Student: The target is an HTH arsR-type domain-containing protein, with this sequence: MNRDELLVKIFKALGHPIRFKIIKYLLDGPKCVCVLNQDIEFSQSNLSQHLRILKEAGIVESEKVGLNIHYRLADEQVKNLIHIVQNIIENKLKRYEEE

The starting minibinder is: DVVDRGVDLREMSRETRRLYLFFRREYRRALRRARRRGPARGRRVERAARRFMAIPEPDQTPEVKAFDMFILALLARLLAA

Folding the sequences together gives this model.
């Protein structure tokens, strides 16, 4: 996979509010997909496809733990990335309001 | 244009439509800047936009489509620089 393909996948993965919420849930450690499915904010969404998008972008990883699947952030640098992206989003929205 | 595929502005609230059109304008500005730097830079931005839009997006609402355009505009600006 070339650099631009990975860049596109990372930007796409960060381009949905549900995927941001999933990442925030994973900030303090791995979560079973069963727990995520029970959360009311995710129960009305296509959670499996959101998780696939995050995984293909390298933002999260999955692991089988017994009969369940757990997801975690791929590495510690993802937290820094999320803070940077949040700042960029806030700055761009401020520009929209000023116009 | 590929970035407009599947978008129906009539399904958007007035506020969401304004946001969408604003970010689409930002995308188009970035693409024009890339083309002024050369044909290869323009093609790189267009290819990235096509790949971005080809990734299936679940749970789409008009608001998600506007946010998606915002993220695409950021990507295009990065690639145009």

Tutor: All structures and binding outcomes here are computed predictions, not measurements.

Student: Is the I55D variant predicted to bind less well than the starting design, our baseline?

Tutor: Yes, far less well. I55, in a binder loop, rests against the target's K9 and K12. Aspartate makes a backbone hydrogen bond to K12 but gives up that packing. Although its charge complements lysine, covering the lysines' hydrocarbon stems seems to matter more.

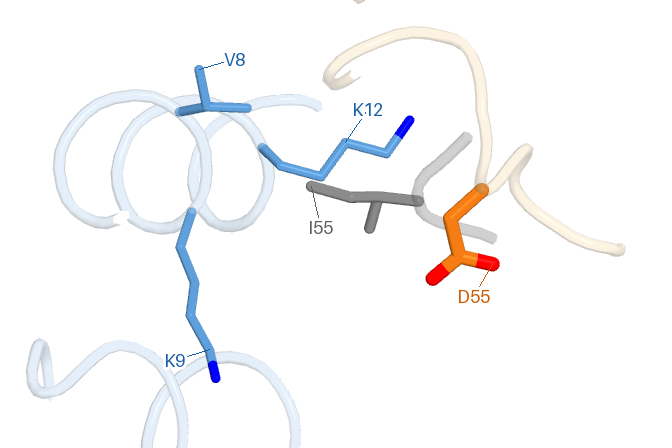
I55D beside target V8, K9 and K12, with the old side chain gray, the new one orange and target residues blue. Only one of the repeated predictions is pictured each time, with dashes for its possible hydrogen bonds; some don't hold up in repeat predictions, and the text doesn't count them.

Student: If we introduce L19Y/V64M, should we expect an improvement?

Tutor: No, expect a decline. In the binder's first helix, position 19 shifts from target Y96 to L93. In its third helix, methionine at 64 keeps target H16 but loses P17. The binder's loop also loses contacts with H16. The larger side chains may fit less neatly, though their effects can't be separated.

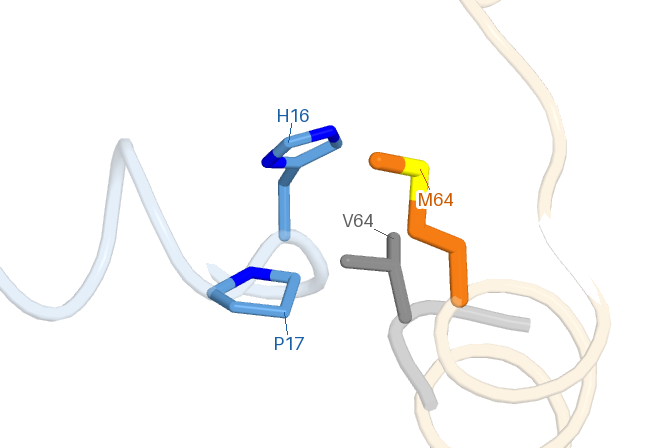
V64M with target H16 and P17.

Student: Is it correct to say that L79A outperforms the baseline?

Tutor: No, it is predicted to do far worse, and the binder can't be placed reliably on the target. L79, in the binder's third helix, only grazes target D4 and L7, so its contacts don't explain so large a loss.

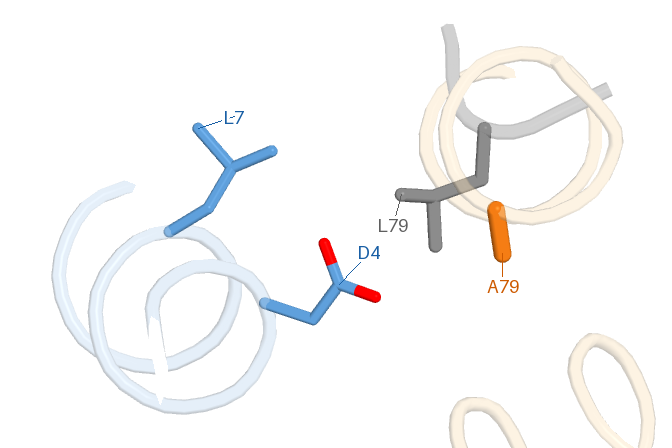
L79A with target D4 and L7.

Student: So if I introduce L75A, does binding go down?

Tutor: Yes, predicted binding drops sharply, and no dependable complex emerges. L75, in the binder's third helix, sits against the target's L7, V8 and F11. Alanine is probably too short to cover that hydrophobic patch and shield it from water.

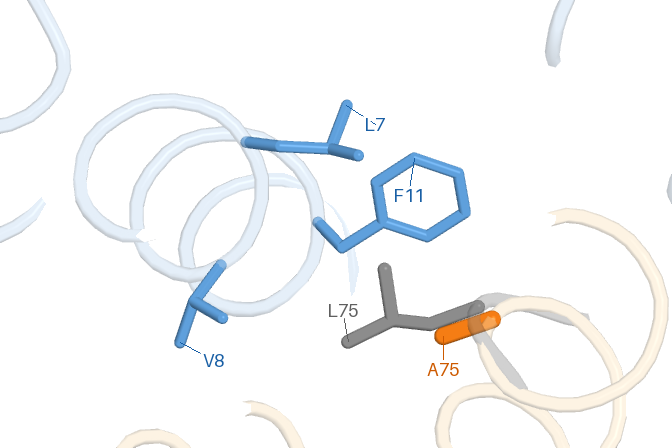
L75A laid onto the baseline's pose, with target L7, V8 and F11.

Student: Does F52R/L78H bind less well than the baseline?

Tutor: Yes, far less well in the prediction, which leaves its placement uncertain. F52, in the binder's second helix, lies against target V8, F11 and K12, while L78, in the third, meets target L7 and F11. Both mutations bring polar groups to a largely oily surface, and either could be responsible.

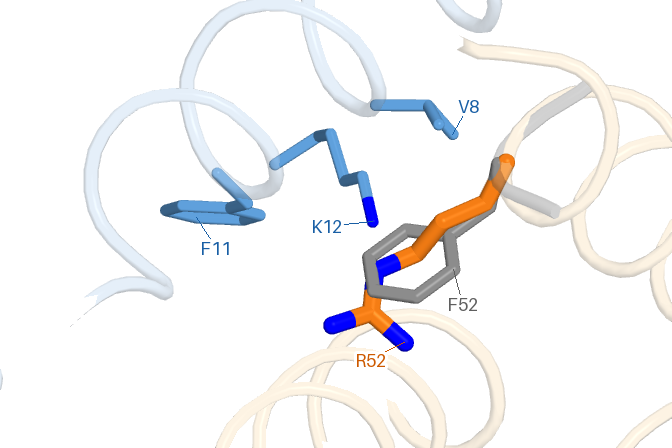
F52R with target V8, F11 and K12.

Student: Should we expect R18P/L74R to improve the binder?

Tutor: No, expect it to get worse. L74, in the binder's third helix, packs against target I88, whereas arginine merely brushes target F11. Proline at binder position 18 loses a faint contact with target Y96, and the binder's L19 and F22 lose Y96 too. Proline may distort the first helix, and arginine may suit a nonpolar site poorly.

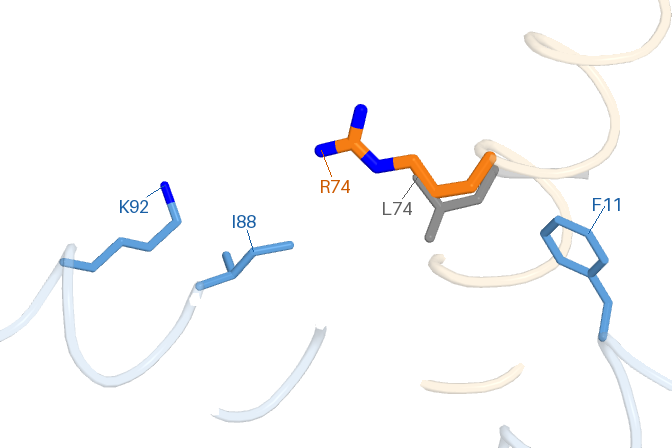
L74R with target F11, I88 and K92.

Student: Is it fair to say that I55R outperforms the baseline?

Tutor: No, it is predicted to underperform. Arginine still lies along target K9 and K12, but brings a positive charge to the lysines, and binder R51 and F52 lose target V8. The retained packing may explain why it costs less than aspartate. Of the three, nonpolar isoleucine fares best.

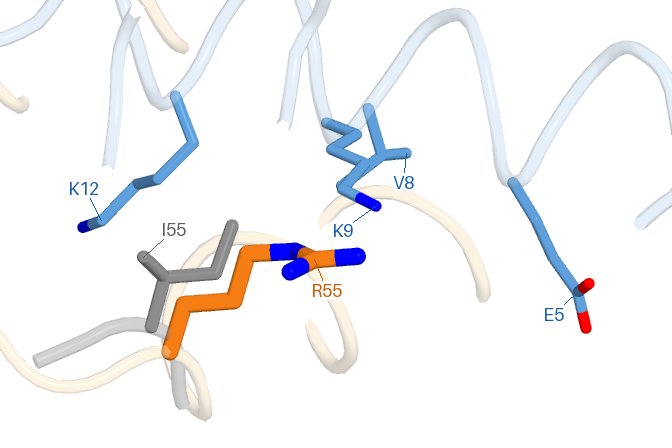
I55R with target E5, V8, K9 and K12.

Student: If I introduce D59E/F67L, does binding fall?

Tutor: Yes, it is predicted to fall. In the binder's loop, glutamate at 59 keeps the hydrogen bonds to target H50 and the N46 backbone, but loses the backbone hydrogen bond to H16 and the packing against N46. In the third helix, leucine at 67 keeps target G15 and H16 but no longer reaches I89. Either change in fit could account for the decline.

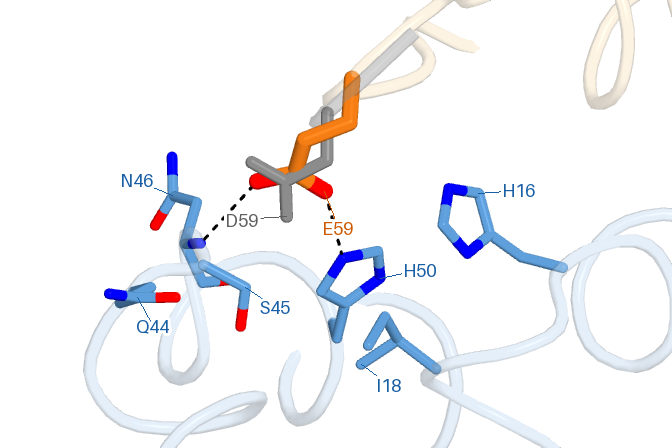
D59E with target H16, S45, N46 and H50.

Student: Does A48L bind less well than the baseline?

Tutor: No, it is predicted to bind about as well. A48, in the binder's second helix, hardly reaches target V8, while leucine packs against both D4 and V8. However, binder F52 loses V8 and binder R51 stops packing against target E5. Gains and losses appear to cancel, so the starting design remains the baseline.

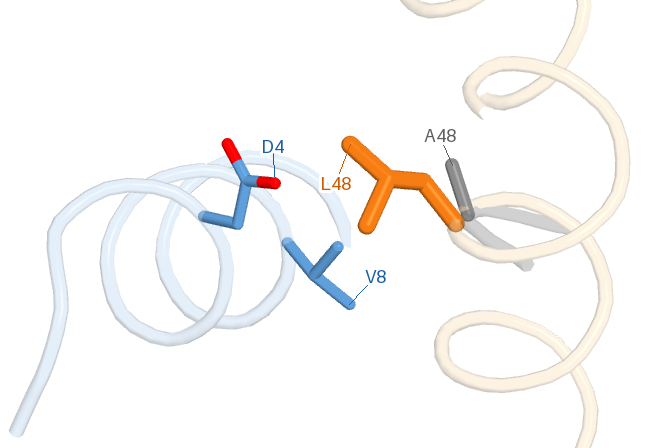
A48L with target D4 and V8.

Student: If we introduce E57L, should we expect a gain?

Tutor: No, expect a steep decline, with no trustworthy bound arrangement. E57, in the binder's loop, forms salt bridges with target K12 and R19 and leans on H16. Leucine offers neither charge nor side-chain hydrogen bonds, which probably leaves this basic patch without a polar partner.

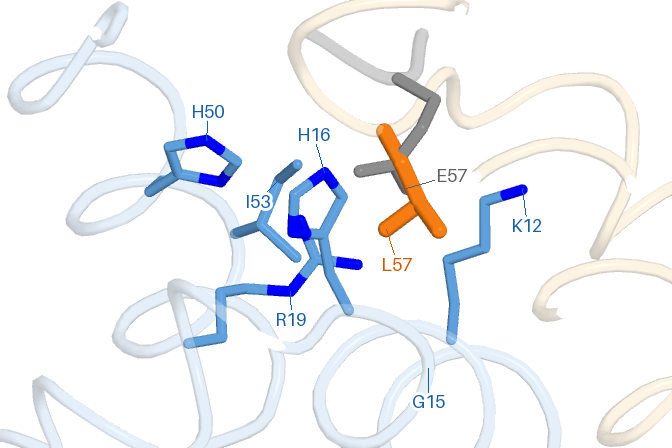
E57L laid onto the baseline's pose, with target K12, H16 and R19.

Student: Is it correct that D68Q outperforms the baseline?

Tutor: Yes, it is predicted to bind better, and it becomes the new baseline. D68, in the binder's third helix, forms a salt bridge with target K12, while glutamine only skims K12 and G15. Elsewhere, binder I55 and D59 gain hydrogen bonds to target K12 and H16 respectively, and binder F67 reaches target F20, though some other contacts go. A neutral residue may let its neighbors settle better, outweighing the salt bridge.

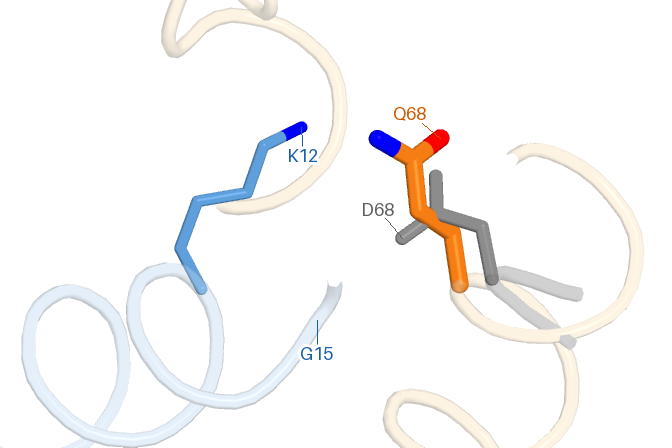
D68Q with target K12 and G15.

Student: So if I add I71Q/R77A to that, does binding go down?

Tutor: Yes, predicted binding drops. Both sit in the binder's third helix. I71 contacts target F11, L14 and G15, but glutamine keeps only L14, hydrogen bonding to its backbone. R77A removes a positive charge near target K92, which should ease repulsion. Lost hydrophobic packing is therefore the likelier cause, though this pair can't establish that.

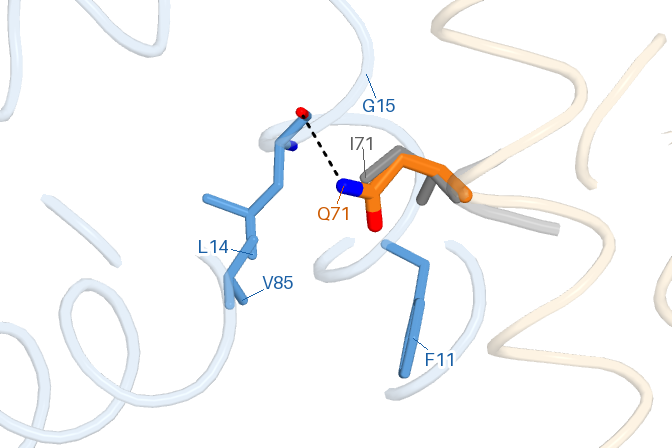
I71Q with target F11, L14, G15 and V85.

Student: Does F22I/F70R bind less well than the baseline?

Tutor: Yes, predicted binding is much poorer, with no clear docking position. In the baseline, binder F22 in the first helix meets target Y96 and E99, and binder F70 in the third meets target I89. The pair removes both aromatic rings and brings a charge to a nonpolar contact, plausibly loosening the hold on the target's last helix.

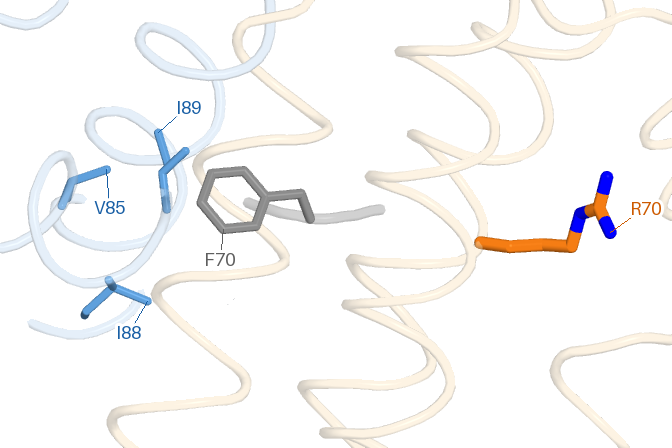
F70R laid onto the baseline's pose, with target V85, I88 and I89.

Student: Should we expect an improvement from E26D/M53A?

Tutor: Yes, improvement is expected, and both join D68Q in the baseline. Position 26, in the binder's first helix, keeps its salt bridge to target K92 with a shorter side chain. Position 53, in the second, has only a glancing contact with target K12 before and after. These contacts don't explain the gain.

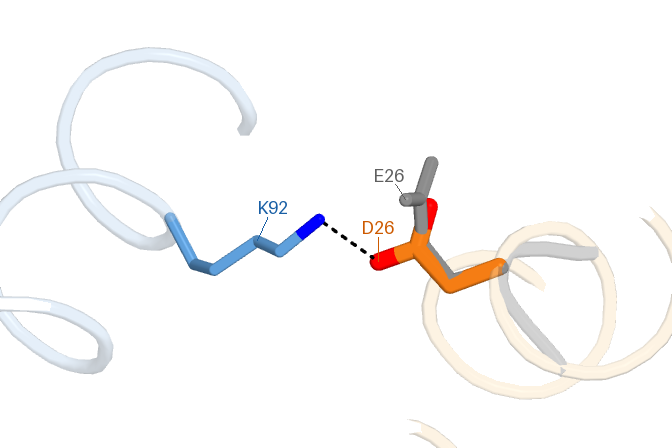
E26D with target K92.

Student: Would you say that P39R/I71F outperforms this baseline?

Tutor: Yes, it is predicted to, and both mutations carry forward. At binder position 71, phenylalanine gives up target F11, keeps L14 and G15, and reaches F20 and V85. The binder's loop also gains hydrogen bonds to target H16 and H50. Position 39, in the binder's second helix, makes no lasting target contact either way. The ring may fill a hydrophobic hollow more fully, but a contribution from P39R can't be excluded.

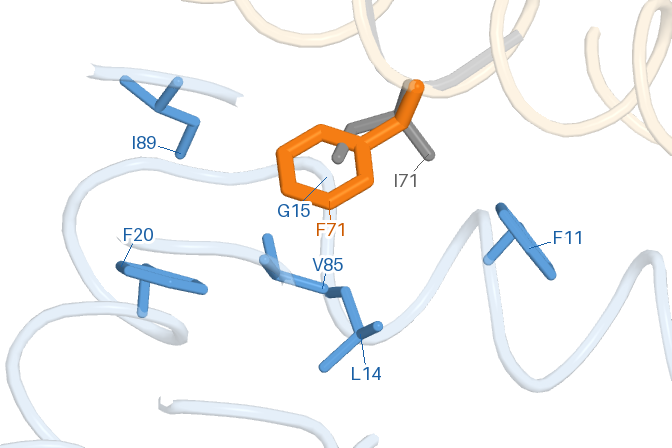
I71F with target F11, L14, G15, F20 and V85.

Student: If I introduce E57N/L78I, does binding drop?

Tutor: No, it holds about steady in the prediction, and the baseline stays as it is. Asparagine at binder position 57 replaces the salt bridge to target R19 with a hydrogen bond, keeping K12 but losing H16. Isoleucine at binder position 78 keeps target F11 and loses L7. Set beside E57L, this suggests that a polar partner for R19 matters more than a full charge.

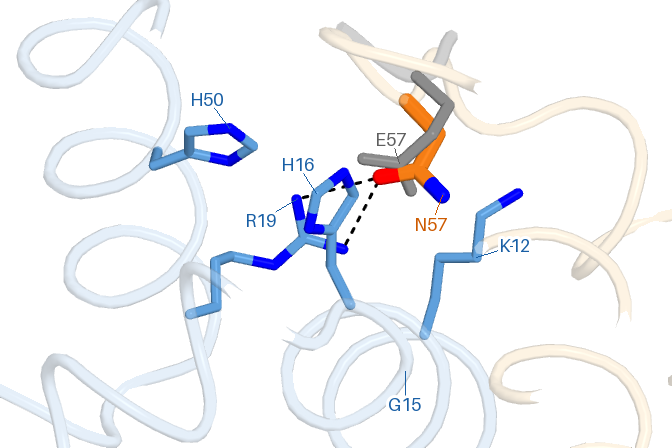
E57N with target K12, H16 and R19.

Student: Does R51W/E57P bind less well than the baseline?

Tutor: Yes, it is predicted to bind far less well. Tryptophan at 51, in the binder's second helix, adds packing against target D4 but forfeits the salt bridge to E5. Proline at 57 lets go of target K12, H16 and R19, and the binder's P58 and D59 lose hydrogen bonds as well. A disrupted loop is a plausible cause, perhaps compounded by the missing charge at 51.

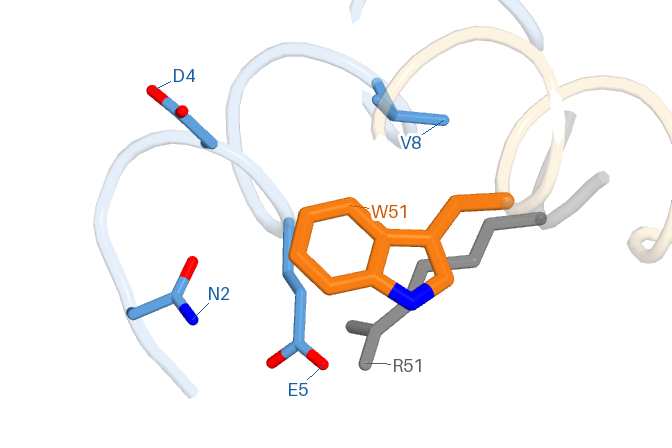
R51W with target N2, D4, E5 and V8.

Student: If we introduce F22H/F70A, should the binder improve?

Tutor: No, expect a decline. Histidine at binder position 22 keeps target K92 and Y96 but loses R95 and E99. Binder F70 covers target I88, I89 and K92, and alanine holds none of them. As with F22I/F70R, poorer coverage of that helix seems costly, although neither position is tested alone.

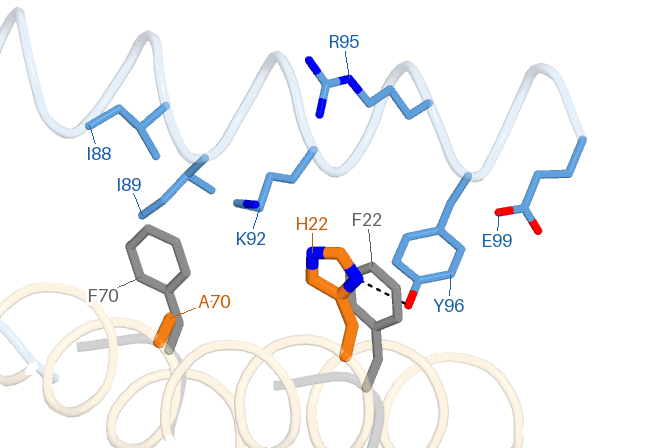
F22H/F70A with target I88, I89, K92, R95, Y96 and E99.

Student: Which design comes out best overall?

Tutor: The one carrying E26D/P39R/M53A/D68Q/I71F. It is predicted to bind far better than the start, with a confidently modelled interface. Its sequence is: DVVDRGVDLREMSRETRRLYLFFRRDYRRALRRARRRGRARGRRVERAARRFAAIPEPDQTPEVKAFQMFFLALLARLLAA

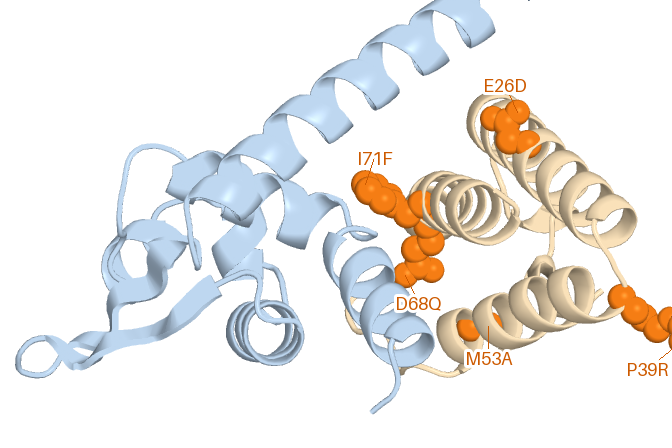
The whole final complex, with the target pale blue, the binder pale orange and side chains that differ from the start as orange spheres.

Student: What does this target want from a binder?

Tutor: The predictions favor a broad hydrophobic face. Binder F52, L75 and L78 cover the target's L7, V8 and F11, while binder F67 and F71 sit by target G15 and F20. Binder F22, F70 and L74 line the target's last helix. Leucine is also favored at binder position 79, despite its scant contact.

In the binder's loop, they favor isoleucine at 55, a polar partner for target R19 at 57, and aspartate at 59 for hydrogen bonds to target H16, N46 and H50. Nearby, at binder position 68, neutral glutamine is preferred to aspartate. Around the edges, binder R25, D26, R44 and R51 pair with target E99, K92, D4 and E5 respectively, though their individual worth is untested.

The predictions argue against shrinking the hydrophobic side chains or making them polar, and against either charge at binder position 55 or leucine at 57. Proline at 18 or 57 also looks risky, although each appears only alongside another mutation.